# Reshaping a minibinder against flagellar FliJ

The helical surface of the flagellar protein FliJ poses a mixed chemical problem. Leucine, valine and aromatic side chains lie close to arginines, lysines and glutamates, so a partner has to cover greasy patches while accommodating the charges around them.

Target sequence: MAEGLATLVRVNEWAVDNKRRELGVLLRELNELVDKLSYLEHEVVVEQDTATNDPEEAGFLYGVYAEGVIQRRQNFDAAIRDKEAEINVARESLNEAYRTLKKFEVIRDNRDAREQKERDHIDQTELNDVGLETHWRYNSKQ

Starting minibinder, 70 residues: EEEEEIEEIEEFIEELEELYNEFEEEGDHHSGHHHGKSDFDDEENDEIIKAIREQLKDFRQKLARLKRAR

This is the structural model for those sequences.
């Protein structure tokens, strides 16, 4: 029975670790999206400088470019919001797994303590029966 | 990669099924608590059995998803 609780704790430790790894992937993906948006904002500054150096022709091209930027920015913003929602769900899932792990760790520890006390009592009784060790037979009448 | 995770989950399912059978044998023949023994452990056992069932369900679903993806 104590072995069974150790199995439950081990399985739940795996689940916590797995959910921790999943959260880490999502956080990395969020950072990648934020970095891409930051790079887009830098790109916009560079393209704006190019347009000021040739205002007649470059101004029209920059206008077309700017419309594309609005759509790209909106796409990154939406992806970031979606990823943040995924992260919040993953955080709650990790918290639940951790609470379950802690519940079974306490149950295991309490049962181990009770069983250890009972084993100590039984072992003391068996040592007090020291004169019986040599008569213990598989094939005898008892 | 995913084959390694599949093997881990299959092993956990086997261990949990064995554990479920152990708890079922110990607890299920006492449908009521008129016997007066270890009522504290019966409540803990009920929680453990429920957790095993839920974890088996989750692992079986995860295993099915992983096998479809490969």
């Amino acid at each position: 029975m104590a072995e069974g609780l150790a199995t439950l704790v081990r399985v739940n430790e795996w689940a916590v670790d797995n959910k921790r790894r999943e959260l880490g992937v999502l956080l990395r993906e969020l950072n990648e999206l934020v970095d891409k948006l930051s790079y887009l904002e830098h790109e916009v500054v560079v393209e704006q400088d190019t347009a000021t150096n040739d205002p007649e022709e470059a101004g029209f091209l920059y206008g077309v470019y700017a419309e594309g930027v609005i759509q790209r920015r909106q796409n990154f913003d939406a992806a970031i919001r979606d990823k943040e929602a995924e992260i919040n769900v993953a955080r709650e899932s990790l918290n639940e797994a951790y609470r379950t792990l802690k519940k079974f760790e306490v149950i295991r520890d309490n049962r181990d303590a009770r069983e250890q006390k009972e084993r100590d009592h039984i072992d003391q009784t068996e040592l007090n029966d020291v004169g019986l060790e040599t008569h213990w037979r598989y094939n005898s009448k008892q | 990669e995913e084959e390694e995770e599949i093997e881990e989950i299959e092993e956990f399912i086997e261990e949990l099924e064995e554990l479920y059978n152990e708890f079922e044998e110990e607890g299920d023949h006492h449908s009521g608590h008129h016997h007066g023994k270890s009522d504290f452990d019966d409540e803990e056992n009920d929680e453990i059995i429920k957790a095993i069932r839920e974890q088996l369900k989750d692992f079986r679903q995860k295993l099915a998803r992983l096998k479809r993806a490969r």

The structures and outcomes described here all came from computation, and none was measured. Each mutant was built on the template, the best design so far, and its mutations were carried forward only if it scored above that template.

## E44→Q and I48→W

On the binder's second helix, E44 lay against target I107 and formed salt bridges with R111 and R114, while I48 nestled among target L5, L8 and F104. The mutant scored below the template. It could not be placed reliably on FliJ, so the cause is uncertain: glutamine lacks the negative charge, and tryptophan may have been too bulky.

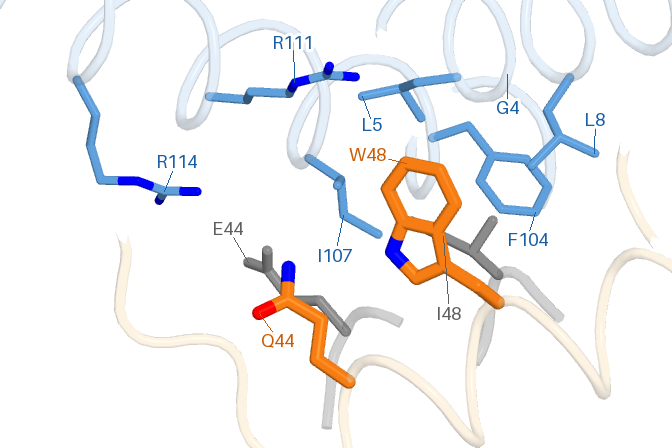
E44→Q and I48→W near target L5, L8, F104, R111 and R114, with old side chains gray, new ones orange and target residues blue. Throughout, dashed lines are the polar contacts of just the one model drawn; the text follows the consensus of the predictions, so the two can differ.

## F12→L and E15→S

On the binder's first helix, F12 touched target V11 and W14, and E15 paired with target R10. This mutant scored about level with the template and was not kept. Leucine retained both hydrophobic contacts, whereas serine found no lasting partner, suggesting that the salt bridge had contributed little.

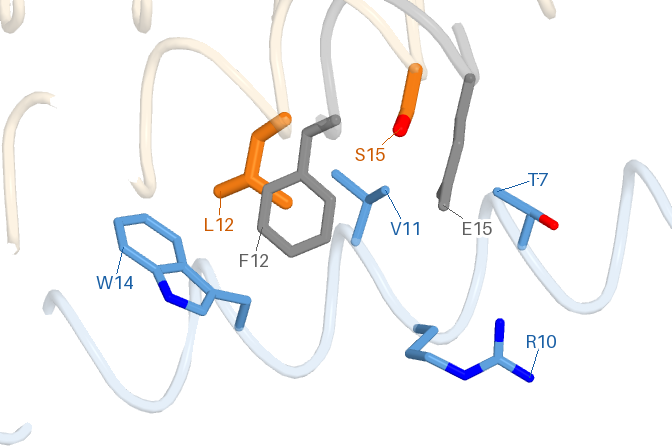
F12→L and E15→S beside target T7, R10, V11 and W14.

## F23→Y and F59→V

Binder F23 rested on target M1, and binder F59 on target V11 and W14. Together the mutations scored below the template. The tyrosine hydrogen-bonded to target R111, but the valine reached only W14, and binder I48 lost contact with target L8. Thinner hydrophobic packing probably outweighed the new bond.

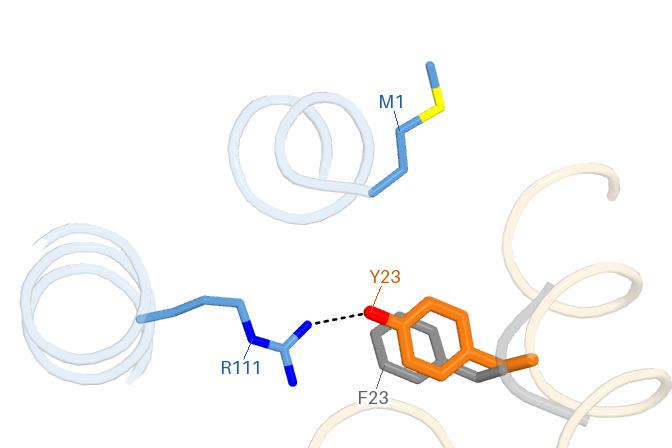
F23→Y with target M1 and R111.

## F40→E and I48→F

Binder F40 leaned on target R114, and binder I48 met the hydrophobic cluster of target L5, L8 and F104. The result fell below the template, and its binding mode was uncertain. A rigid ring may have fitted the cluster less well than isoleucine, though removing the ring at position 40 could also have mattered.

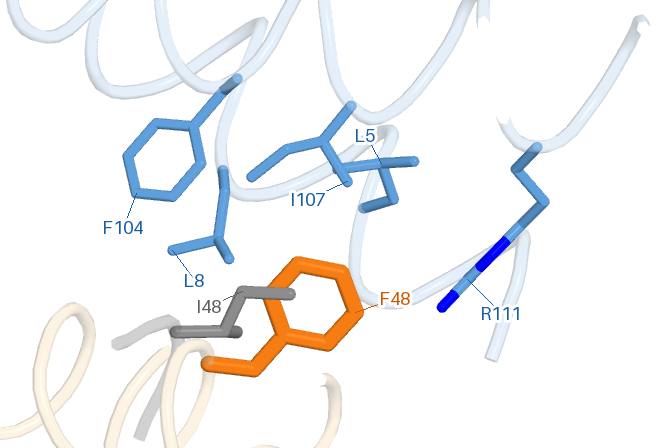
I48→F among target L5, L8, F104, I107 and R111.

## N45→D and R65→A

Binder N45 hydrogen-bonded to target R111, while binder R65 had no regular partner on FliJ. The mutant scored roughly even with the template, which stayed in place. Aspartate turned the hydrogen bond into a salt bridge, and alanine remained unengaged. Since binder E44 already paired with that arginine, another acid perhaps added little.

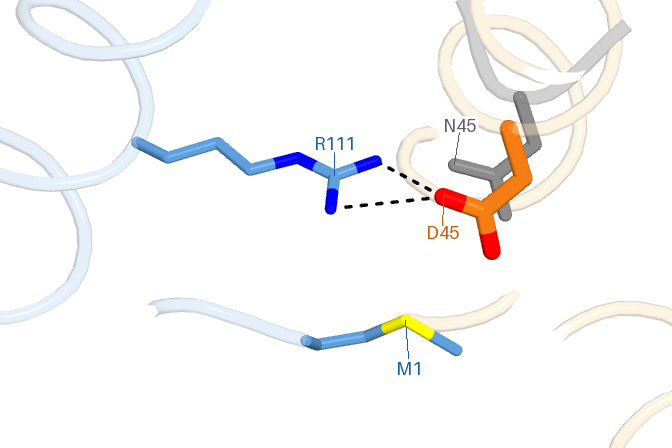
N45→D near target M1 and R111.

## E26→W and E44→A

Binder E26 only grazed target M1, whereas binder E44 engaged target I107, R111 and R114. This pair scored far below the template. No dependable complex emerged. Alanine has neither the reach nor the charge to bridge the arginines, a plausible cause that could not be separated from the added tryptophan.

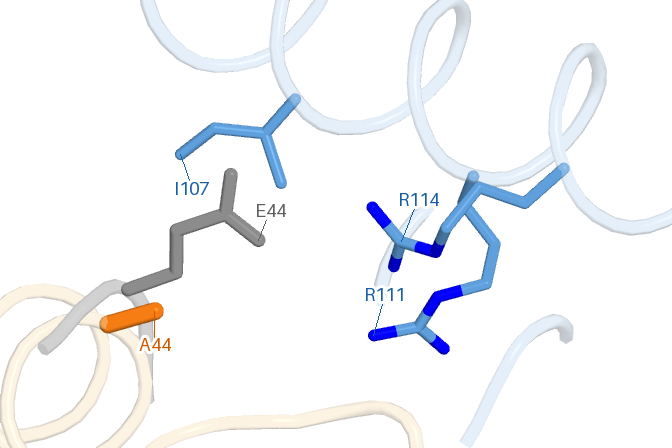
E44→A facing target I107, R111 and R114.

## E44→R and Q55→E

In the template, binder E44 countered the charges of target R111 and R114, and binder Q55 hydrogen-bonded to target N12. The mutant landed far below it, with no settled position on the target. An arginine facing other arginines was likely repelled, and replacing the amide at 55 with an acid may have disturbed its hydrogen bond.

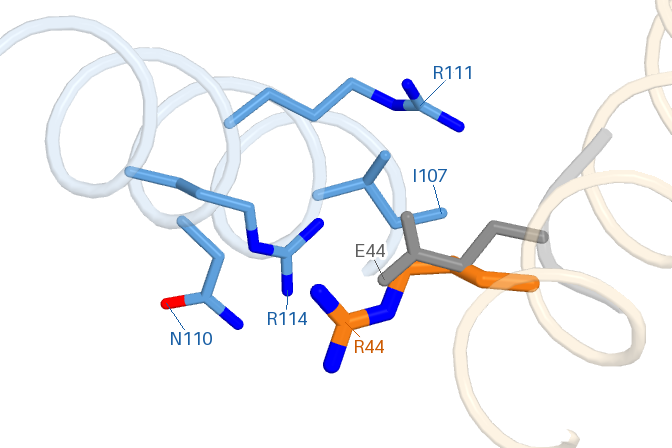
E44→R beside target I107, N110, R111 and R114.

## I48→N and K62→H

Binder I48 sat against target L5, L8 and F104, while binder K62 brushed target W14, N18 and E22. These mutations scored well below the template and left the interface unresolved. Burying asparagine among nonpolar groups would strip water from its amide without replacing the hydrogen bonds, making it the likelier cause.

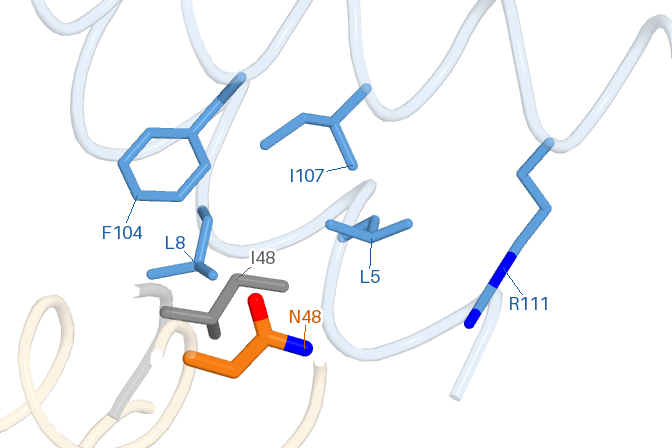
I48→N near target L5, L8 and F104.

## E44→M and E47→P

Both binder glutamates formed salt bridges, E44 with target R111 and R114, and E47 with target K103. Replacing them put the mutant far below the template. Its placement was too uncertain to reveal contacts. Besides the loss of both charges, proline may have distorted the second helix, since it lacks a backbone hydrogen-bond donor.

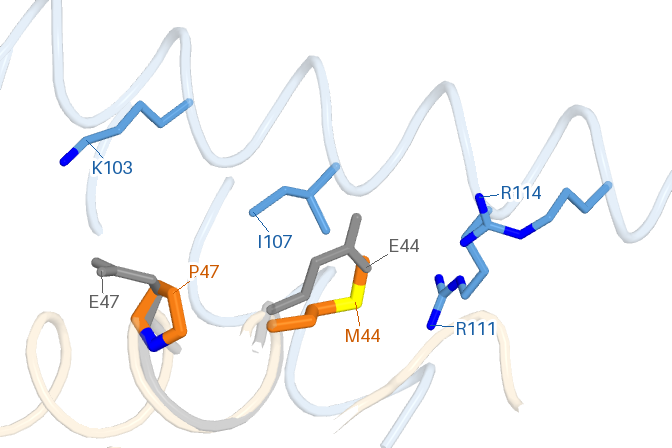
E44→M and E47→P opposite target K103, I107, R111 and R114.

## E44→F and E47→D

Besides pairing with arginines, binder E44 touched target I107, and binder E47 reached target K103. The mutant scored below the template, again without a trustworthy arrangement. Phenylalanine could in principle cover the isoleucine but cannot form salt bridges, and the shorter aspartate may have struggled to reach the lysine.

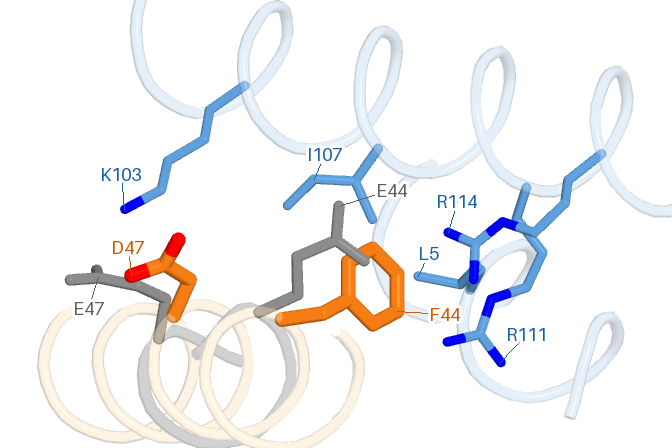
E44→F and E47→D with target K103, I107, R111 and R114.

## E15→L and F59→Y

Binder E15 formed a salt bridge with target R10, and binder F59 covered target V11 and W14. This mutant scored far above the template and replaced it, carrying both mutations forward.

The binder shifted on FliJ. Its L15 now pressed on target V11, while Y59 only skimmed target A15 and K19. Binder F12, L19 and F23 gained contacts with target A15, T7 and G4, respectively, whereas binder E8, E47 and I48 lost theirs with target W14, K103 and L5. A more continuous hydrophobic face on the first helix probably helped, although either mutation could have driven the shift.

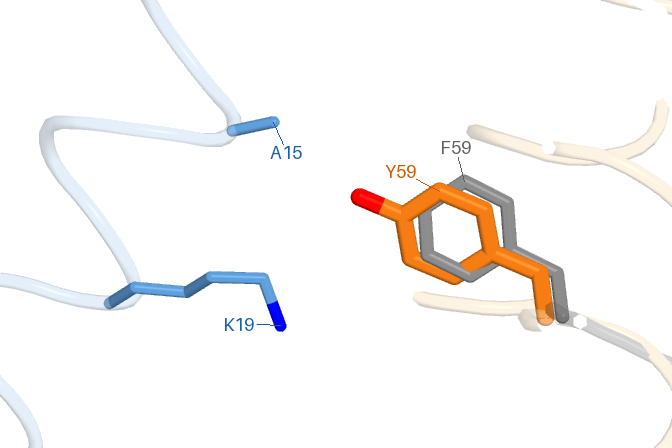
F59→Y near target A15 and K19, with the old binder laid onto the new pose.

## I52→N and Q55→L

In the new template, binder I52 touched target L8, and binder Q55 hydrogen-bonded to target N12 while resting on T100. The mutant scored far below this template, and no reliable binding mode was found. Both changes may have mismatched the surface, putting an amide against a leucine and a hydrocarbon against an asparagine.

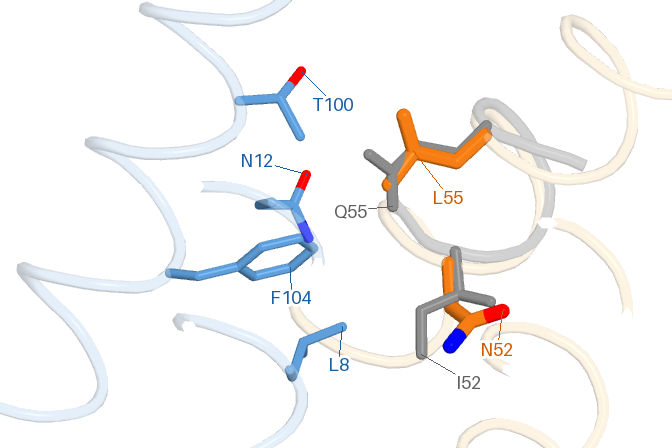
I52→N and Q55→L near target L8, N12, T100 and F104, with the mutant laid onto the template's pose.

## F12→Y and N45→H

Binder F12 lay across target W14 and A15, and binder N45 hydrogen-bonded to target R111. The combination came in far below the template. Tyrosine kept only W14, and histidine made no persistent contact. Binder F40 and D41 lost their hold on the target's arginines, while binder D39 gained a backbone hydrogen bond to target R114 but approached the like-charged E115. Disruption around the arginines may explain much of the drop.

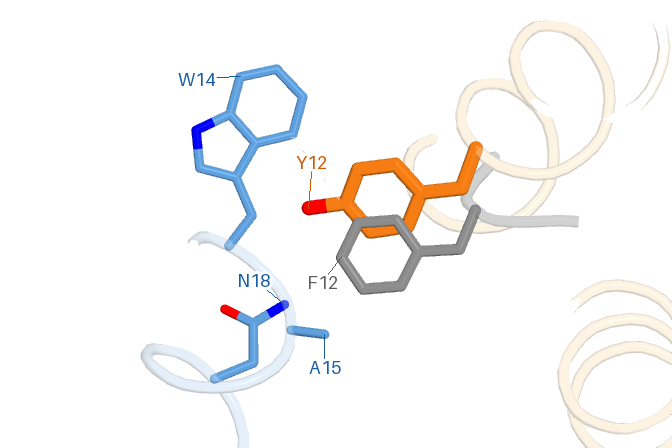
F12→Y beside target W14, A15 and N18.

## D41→P and I52→V

Binder D41 formed salt bridges with target R111 and R114, and binder I52 contacted target L8. This mutant scored far below the template and could not be positioned with confidence. Proline removed an acid and may have strained the helix, while the shorter valine could have left a gap at the leucine.

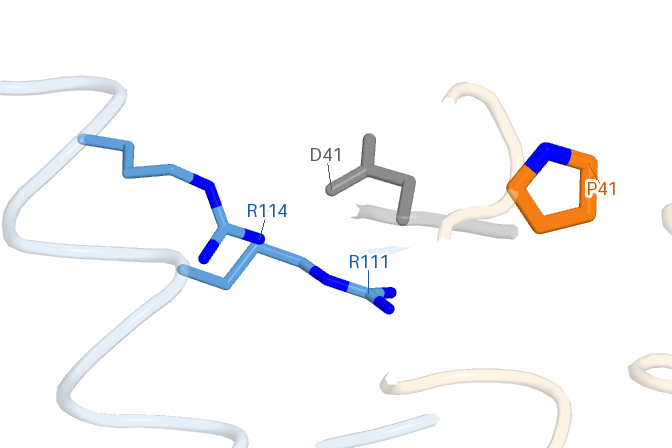
D41→P near target R111 and R114, with the mutant superimposed on the template's pose.

## A51→S and E54→K

Binder A51 touched target F104, and binder E54 had no stable partner across the interface. The mutant scored above the template and took its place. Serine kept the F104 contact and added a hydrogen bond to target K103, while lysine paired with target E96. Binder E47 also regained its salt bridge with target K103, and binder K62 no longer sat close to the like-charged target K19. Better polar matching probably explained the gain, but neither mutation was tested alone.

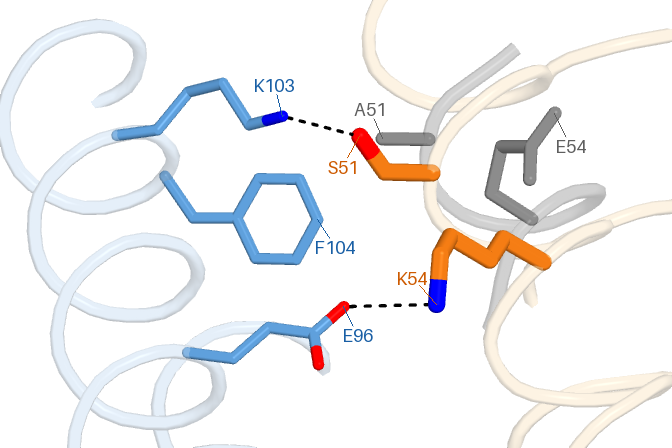
A51→S and E54→K with target E96, K103 and F104.

## F12→N and I48→A

Binder F12 now spanned target V11, W14, A15 and N18, and binder I48 contacted target L8, F104 and I107. Changing both sent the mutant far below the template, with no credible complex to inspect. Each helix lost a substantial hydrophobic side chain, which probably left too little nonpolar surface to seat the binder.

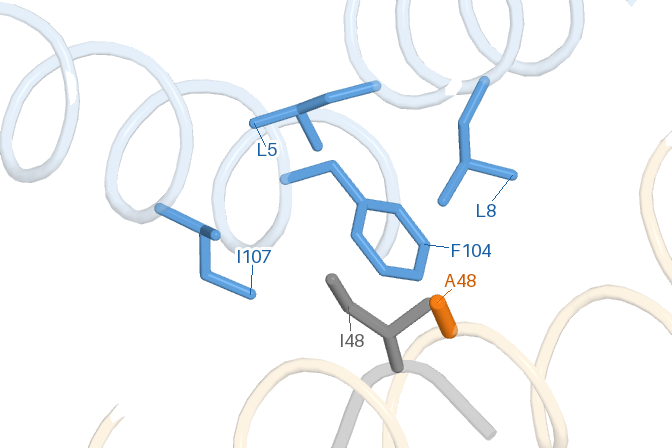
I48→A among target L5, L8, F104 and I107.

## The design with E15→L, A51→S, E54→K and F59→Y

The best design combined these four mutations. It scored far above the starting minibinder, and its interface was predicted with confidence.

Final sequence: EEEEEIEEIEEFIELLEELYNEFEEEGDHHSGHHHGKSDFDDEENDEIIKSIRKQLKDYRQKLARLKRAR

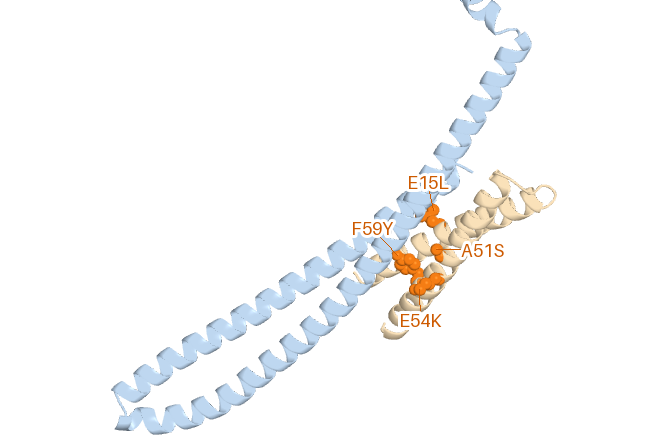
The whole final complex, with FliJ pale blue, the binder pale orange and the side chains changed from the start as orange spheres.

## What FliJ wants from a binder

The predictions favored hydrophobic side chains on both binder helices. On the first, F12, L15, L19 and F23 covered the target from G4 to N18. Leucine appeared acceptable at position 12 in the starting design, but later mutants carrying tyrosine or asparagine there fared badly. On the second helix, I48 and I52 met target L8, with I48 also reaching F104 and I107. Every mutant that made position 48 aromatic, polar or tiny scored below its template.

Around this core, the predictions favored complementary charges and hydrogen bonds. Binder D41 and E44 faced target R111 and R114, binder E47 faced target K103, and binder K54 faced target E96. Binder N45, the small S51 and Q55 hydrogen-bonded to target R111, K103 and N12, respectively. Not every salt bridge seemed valuable, as the one to target R10 was given up without an evident penalty.

Because mutations came in pairs, these preferences remain inferences. Taken together, the predictions argued against removing the acid at 44, replacing isoleucine at 48 or 52, adding polar groups at 12, or introducing proline into the second helix.